User: Which surface of the target does this minibinder cover? The target is small ribosomal subunit protein bS20 from Chloroflexota.

Target sequence: MPSLKSNRSQSNKYNVNLSIKTAIKSSITRLRNSVSAKDSAEETEKLLREASKVLDRAAKKNVIHKNNASRKKSRLQQLVNKSK

Starting binder: DIAELFKKIKALLNKMAKAIASIKDPETRREWEKVLEKFQKKVRRAKKTGASEDDLEELYQEAQNHAFDIELDEEI

Computed backbone of the complex, before any changes:
Amino acid sequence: MPSLKSNRSQSNKYNVNLSIKTAIKSSITRLRNSVSAKDSAEETEKLLREASKVLDRAAKKNVIHKNNASRKKSRLQQLVNKSK
Amino acid sequence: DIAELFKKIKALLNKMAKAIASIKDPETRREWEKVLEKFQKKVRRAKKTGASEDDLEELYQEAQNHAFDIELDEEI
């Protein structure tokens, strides 16, 4: 396998950020699908907790700002509250 | 390539500016305008001082994170 010209340290940081961004998008999609499918409140609230956890991790890793993570969690909670 | 990295960063800055201008909540829009202004100054300084390719790749990742953060505000 030929060696890459990109800095290996920068590639690792990029991959970690991509993993966190992917986890955020996946968790939100699962939550929205659960709400649309009218899953039980138990299942929907489980997915909300999972999304909140990933958003907090993203803020800790500086992928998103912590104030923005708090706003995003609040809006997701509102989405779930409307589905009840 | 340094020239290509600056081009990519500038494209992201333009995309961010357009997305921020579309934000309806004035407080959220104002916060992002401050973030964008600070970041634009950082990029201008990097160009003026001849930043390394590694420094520019870091700035590019920072720009990507900012753009993603704004995108989430639009999705949620």
């Amino acid at each position: 396998m030929p060696s890459l010209k990109s800095n290996r340290s920068q590639s690792n940081k990029y991959n970690v950020n991509l993993s966190i961004k992917t986890a955020i998008k996946s968790s939100i999609t699962r939550l929205r699908n659960s709400v649309s499918a009218k899953d039980s409140a138990e299942e929907t609230e489980k997915l909300l907790r999972e999304a909140s956890k990933v958003l907090d991790r993203a803020a800790k890793k500086n992928v998103i700002h912590k104030n923005n993570a708090s706003r995003k969690k609040s809006r997701l909670q509102q989405l779930v509250n409307k589905s009840k | 390539d340094i020239a290509e990295l600056f081009k990519k960063i500038k494209a992201l800055l333009n995309k961010m500016a357009k997305a921020i201008a579309s934000i309806k909540d004035p407080e959220t829009r104002r916060e992002w305008e401050k973030v964008l202004e600070k970041f634009q100054k950082k990029v201008r300084r990097a160009k003026k001082t001849g930043a390394s390719e590694d420094d520019l790749e870091e700035l590019y990742q920072e720009a990507q994170n900012h753009a993603f953060d704004i995108e989430l505000d639009e999705e949620i």

Model: It covers a long, mostly helical face rich in lysine and arginine, from target Q10 to R32, together with the loop around H65 and the helix carrying N68, K72 and R75. Target I24, I28 and I64 offer hydrophobic surface among the charges. The binder lays its third helix along this face. All structures and binding outcomes here are computational estimates, with no measurements behind them.

User: Each round modifies the baseline, the best design so far. What happens with D69→G, E71→L and L72→E in the binder's third helix?

Model: The variant ranks lower. Glycine gives up D69's hydrogen bonds to target H65 and N68 and its salt bridge to K72, while L71 cannot pair with target K25. E72 picks up both lysines but leaves target I24, so the new charge pairs apparently fail to cover the losses.

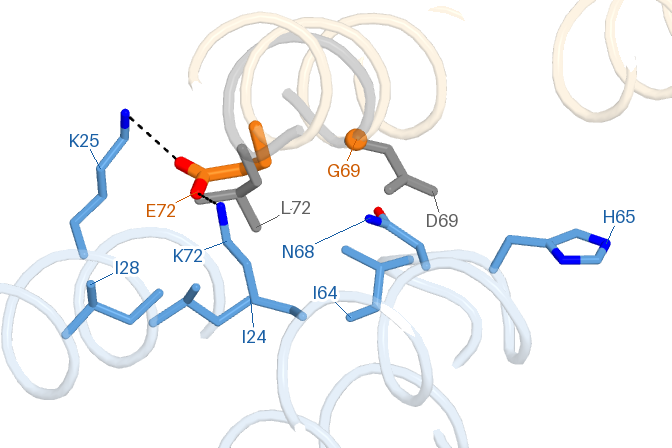
L72→E and D69→G near target I24, K25, N68 and K72, with old side chains gray, new ones orange and target residues blue. In every panel, a dashed line is a polar contact in that particular model; the description keeps to bonds found in a majority of the models.

User: How about E31→K in helix 2, with D69→A and D73→E?

Model: This set is predicted to destabilize the complex. A69 only grazes target I64 and N68, without the aspartate's polar bonds. E73 keeps the salt bridge to target R71 and swaps K72 for R75. K31 loses a faint contact and puts positive charge near a basic surface, which may add to the cost.

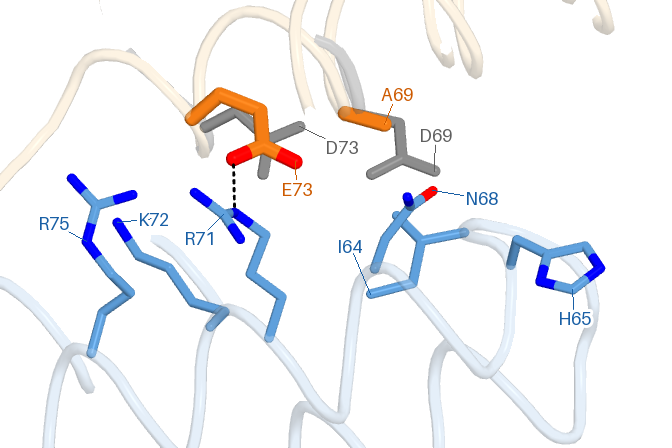
D69→A and D73→E beside target N68, R71, K72 and R75.

User: And Q64→W and E71→D in helix 3, with E75→W in the tail?

Model: That ranks far lower, and no reliable binding arrangement emerges. E71 and E75 both pair with target K25 in the baseline. Shortening one and making the other aromatic could undo that pairing, but the new contacts are unknown.

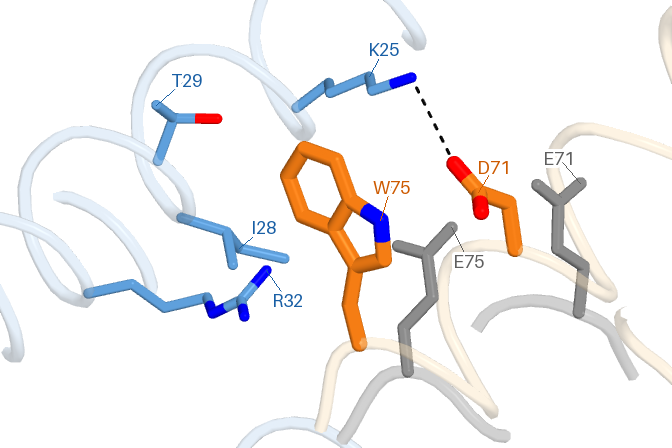
E75→W and E71→D with target K25, I28 and R32.

User: What do E71→Y, L72→F and E75→D do?

Model: They are predicted to destabilize the complex greatly. Y71 finds no lasting partner and D75 just brushes target R32, so both salt bridges to target K25 disappear. F72 still meets target K72 but loses the leucine's contact with I24, suggesting that a larger hydrophobe need not fit better.

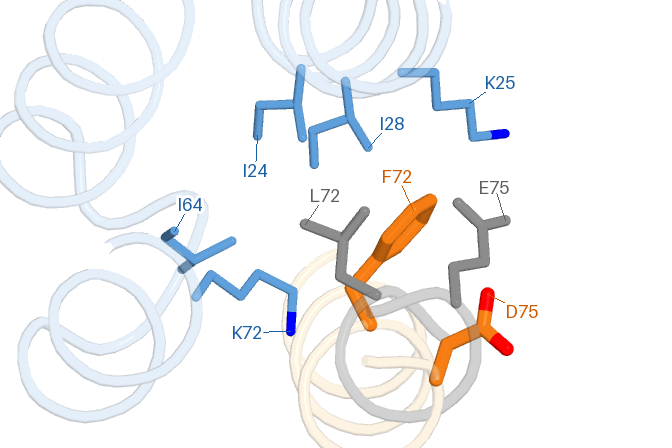
L72→F and E75→D near target I24, K25 and K72.

User: Suppose the binder takes N65→H, L72→S and, at its tip, I76→F?

Model: It ranks below the baseline. H65 on the binder loses the asparagine's hydrogen bond to target K21, and S72 trades packing on target I24 for a hydrogen bond to N68. F76 touches the same residues as the isoleucine, so the other two substitutions look likelier causes.

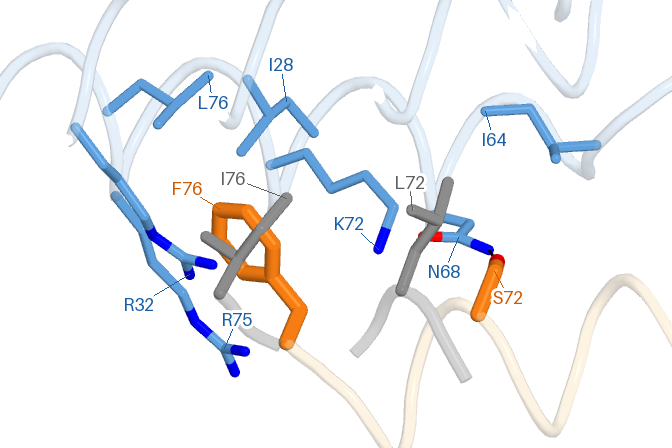
I76→F and L72→S with target I28, N68, K72 and L76.

User: What about T28→F in helix 2, plus N65→R and L72→F?

Model: The ranking falls sharply, and the complex cannot be modelled with confidence. All three side chains grow, at positions facing target R71, K21 and I24 respectively. Crowding is plausible, as is repulsion between R65 and target K21.

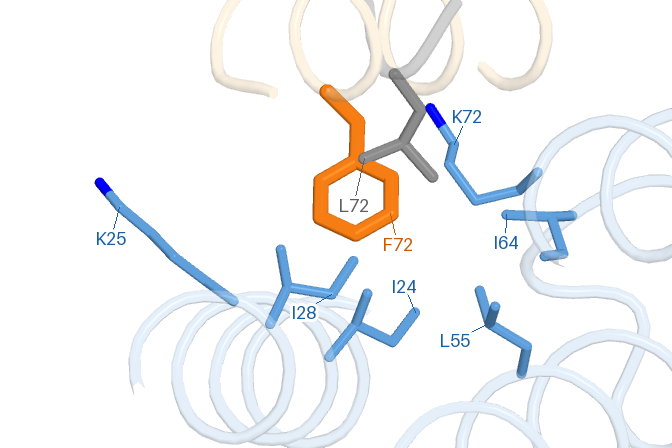
L72→F near target I24, I64 and K72.

User: How do E57→F and Q61→M fare, early in helix 3?

Model: Together they are predicted to stabilize the complex, and they enter the baseline. F57 keeps the glutamate's contact with target Q10 and adds L4. M61 gives up the glutamine's hydrogen bonds to target Q10 and rests against Y14 and N17. Nonpolar packing seems to outweigh the lost bonds, though the credit is shared.

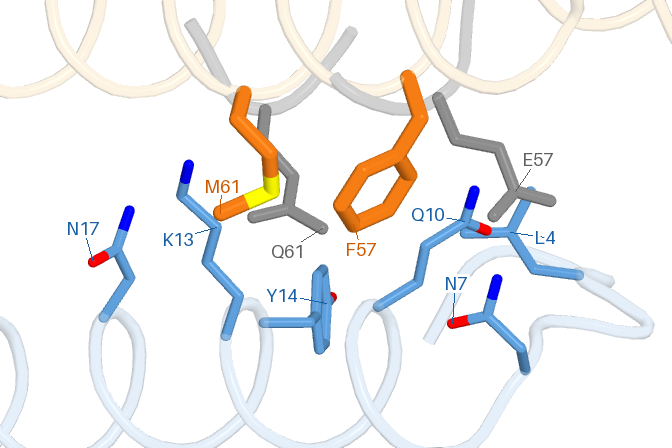
Q61→M and E57→F with target L4, Q10, Y14 and N17.

User: Next, Y60→R and E71→A, both in helix 3?

Model: This pair ranks lower. Y60 lies against target P2 and E71 forms a salt bridge with target K25, whereas neither replacement holds a steady contact. Both substitutions also make the binder more positive, probably a poor match for this basic target.

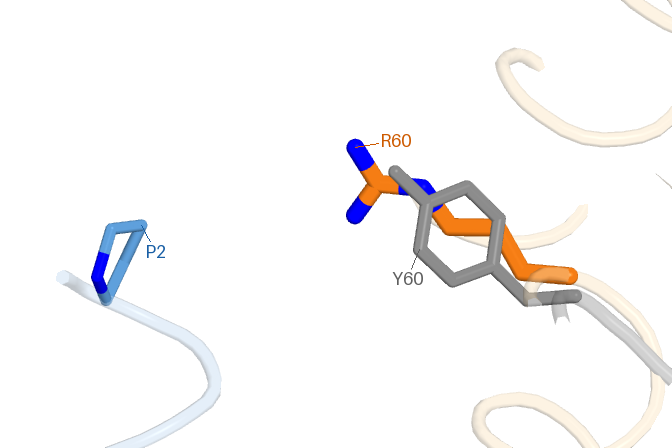
Y60→R beside target P2.

User: What of L5→F and M16→I in helix 1, with Q64→M?

Model: The design ranks higher, and all three are carried forward. M64 packs against target Y14, which the glutamine hardly reaches, plausibly extending the nonpolar patch beside M61. F5 contacts target P2 in place of L4, and binder F57 gains target K13. Position 16 stays off the interface, so contacts reveal no role for it.

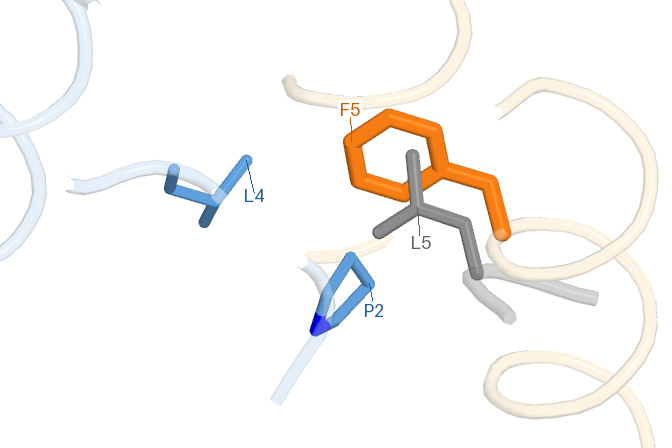
L5→F with target P2 and L4.

User: And N65→T, H66→F and F68→Y, midway along helix 3?

Model: A large destabilization of the complex is predicted. T65 packs along the target loop but loses the asparagine's hydrogen bonds to target N17 and K21. Y68 exchanges target K25 for V63, and its hydroxyl may sit poorly among hydrophobic neighbors. Position 66 scarcely meets the target either way.

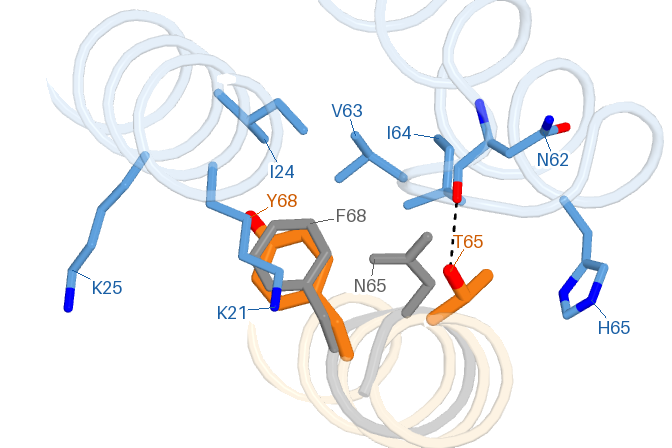
F68→Y and N65→T with target K21, I24, V63 and I64.

User: What follows from F57→E, E58→K and D69→Y?

Model: The variant ranks far lower and has no dependable docked structure. It removes the ring lying on target L4, Q10 and K13, reverses the charge paired with K13, and puts bulk where D69 bonds to target H65 and N68. Any of these could contribute.

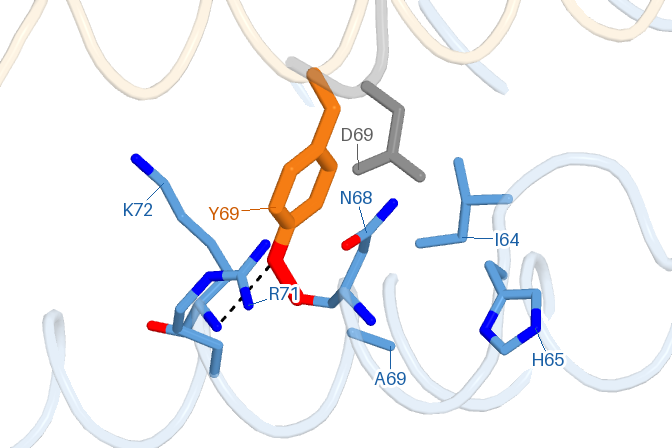
D69→Y near target I64, H65, N68 and K72.

User: How about A19→L in helix 1, T28→V and I76→P?

Model: These are predicted to stabilize the complex and join the baseline. V28 packs on target R71, which the threonine only skims, and binder E31 and W32 gain target N67 and H65. L19 makes no steady target contact. P76 gives up packing on target I28, K72, R75 and L76 for a backbone hydrogen bond to R32, and D69 loses its salt bridge. Closer engagement of helix 2 may outweigh those losses.

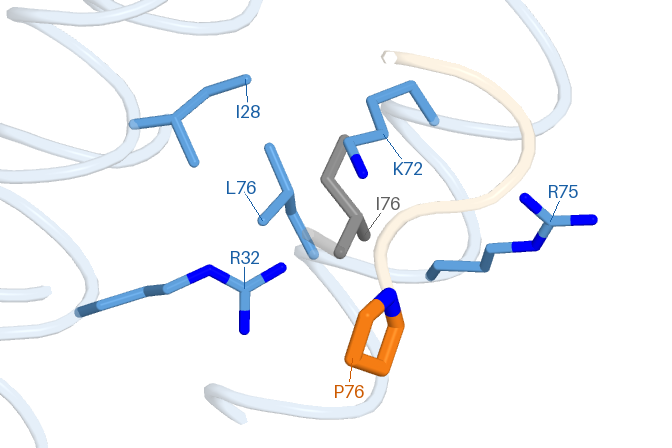
I76→P with target I28, R32, R75 and L76.

User: What happens with H66→L, D69→G and D73→E?

Model: The ranking is about level, so the baseline stays. G69 retains only a backbone hydrogen bond to target N68. E73 keeps the salt bridge to target R71 and hydrogen-bonds to N68, perhaps compensating, while position 66 remains marginal. Despite its many contacts, D69 appears dispensable in this setting.

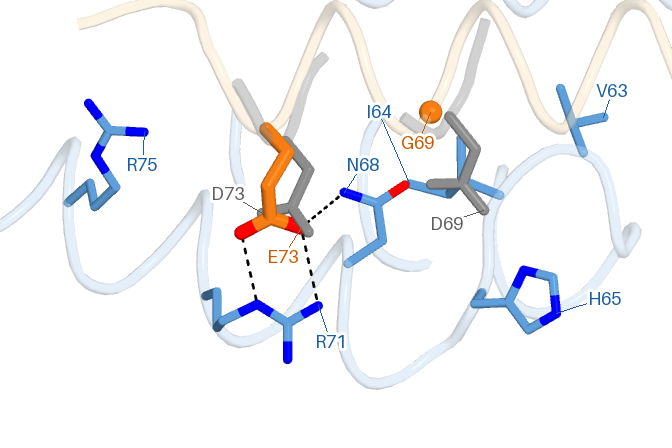
D73→E and D69→G beside target H65, N68, R71 and R75.

User: And E53→Q, at the start of helix 3, with D73→S?

Model: Predicted stability is essentially unchanged, and neither is kept. Q53 turns a glancing contact with target Q10 into a hydrogen bond. S73 loses the salt bridges to target R71 and R75 but keeps the backbone bond to R75. Either the effects cancel or those bridges contribute little.

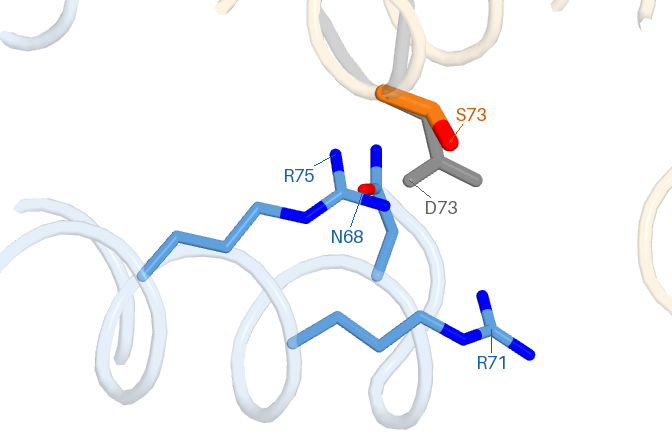
D73→S with target N68, R71 and R75.

User: What do F57→Y and M61→D give?

Model: They give a design that ranks lower. Y57 shifts from target K13 toward L4 and K5, and D61 hydrogen-bonds to target N17 but leaves Y14. Binder E58 also loses its salt bridge, and N65 its bond to target N17. This stretch again seems to prefer nonpolar packing.

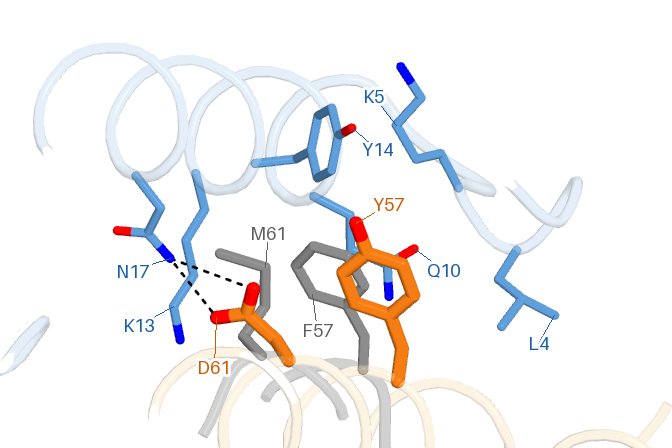
F57→Y and M61→D near target Q10, K13, Y14 and N17.

User: What about N65→V, D73→T and E75→W?

Model: The complex is predicted to be much less stable. V65 lies against the target loop but cannot hydrogen-bond to target N17 or K21. T73 loses steady contact, and W75 replaces salt bridges to target K25 and K72 with packing on K25 and I28. Helix 2 loses contacts too. Added hydrophobic surface seems a poor replacement for these polar links.

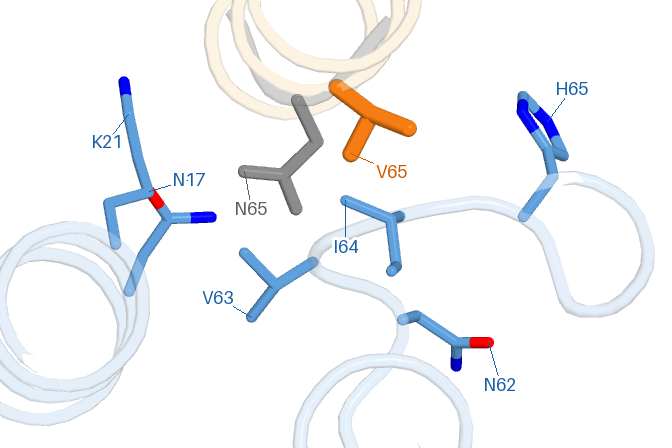
N65→V with target N17, K21, V63 and H65.

User: How does the binder fare with V35→S in helix 2, F57→L and D69→L?

Model: It ranks much lower. S35 loses the valine's contact with target H65, and binder V28, E31 and W32 lose packing as well, suggesting that helix 2 loosens. L57 keeps target Q10 but exchanges K13 for L4. L69 touches target I64 and N68 without the aspartate's hydrogen bonds.

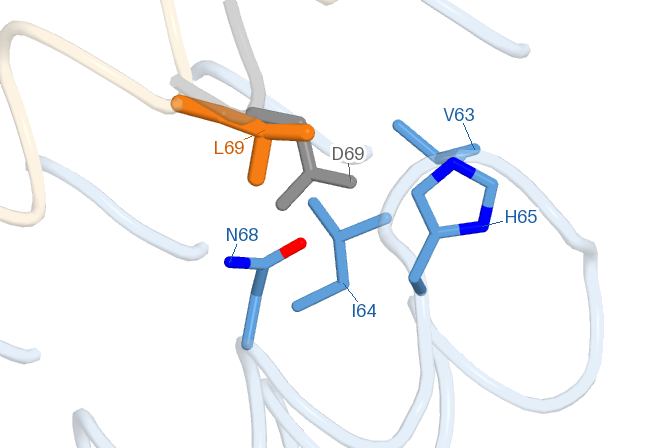
D69→L beside target I64, H65 and N68.

User: And F68→V, L72→M and E75→A?

Model: They are predicted to destabilize the complex severely, leaving no trustworthy model of the interface. In the baseline, F68 and L72 together cover target I24 and I64, while E75 pairs with target K25 and K72. Shrinking the ring could open a gap just as the neighboring charge pairs vanish.

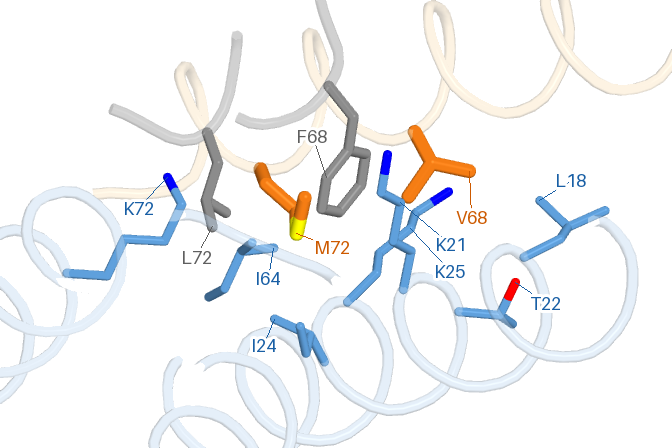
L72→M and F68→V with target K21, I24, I64 and K72.

User: What comes of M61→W, L72→Y and D73→E?

Model: This combination ranks far below the baseline. W61 trades target Y14 for K13. Y72 moves off target I64 toward K25 and I28, and binder E75 loses its salt bridge to K25. E73 preserves the aspartate's contacts, so the two bulky rings are the likelier problem.

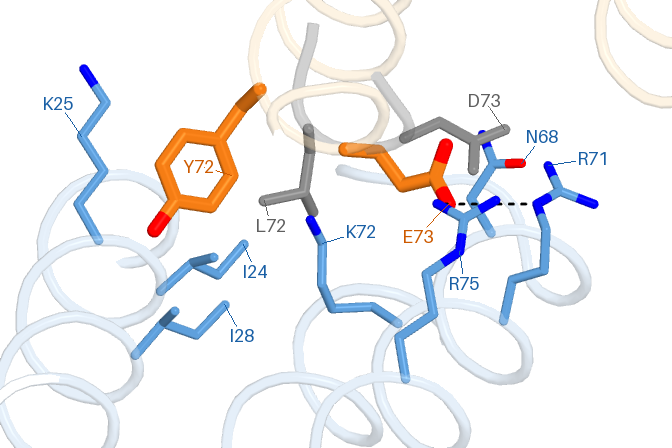
L72→Y and D73→E with target I24, K25, R71 and R75.

User: Which design comes out best overall?

Model: The one carrying L5→F, M16→I, A19→L, T28→V, E57→F, Q61→M, Q64→M and I76→P. It ranks far higher than the start, with a confidently predicted interface.

Its sequence: DIAEFFKKIKALLNKIAKLIASIKDPEVRREWEKVLEKFQKKVRRAKKTGASEDDLFELYMEAMNHAFDIELDEEP

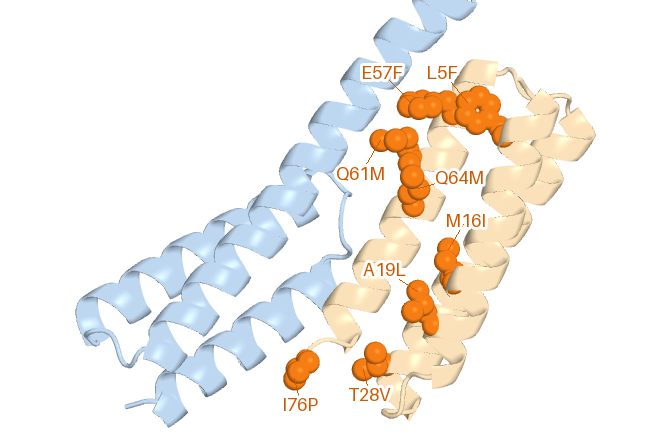
The whole final complex, with the target pale blue, the binder pale orange and side chains that differ from the start as orange spheres.

User: So what does this target want from a binder?

Model: The predictions favor a helix with well-fitted nonpolar side chains: F57 against target Q10 and K13, M61 and M64 on target Y14, and F68 and L72 over target I24 and I64. Between them, N65 supplies hydrogen bonds to target N17 and K21. On helix 2, V28 against target R71 and W32 and V35 against target H65 add support.

They also favor acidic residues near the target's lysines, notably E58 by K13 and E75 by K25, and keeping E71. Binder D69 and D73 look more negotiable, tolerating glycine and serine respectively in some settings.

Changes to avoid are added positive charge, aromatic rings at binder position 72, and replacing N65 or F68. Every variant with such a change ranks lower, although the substitutions always come in groups, so these preferences remain inferences.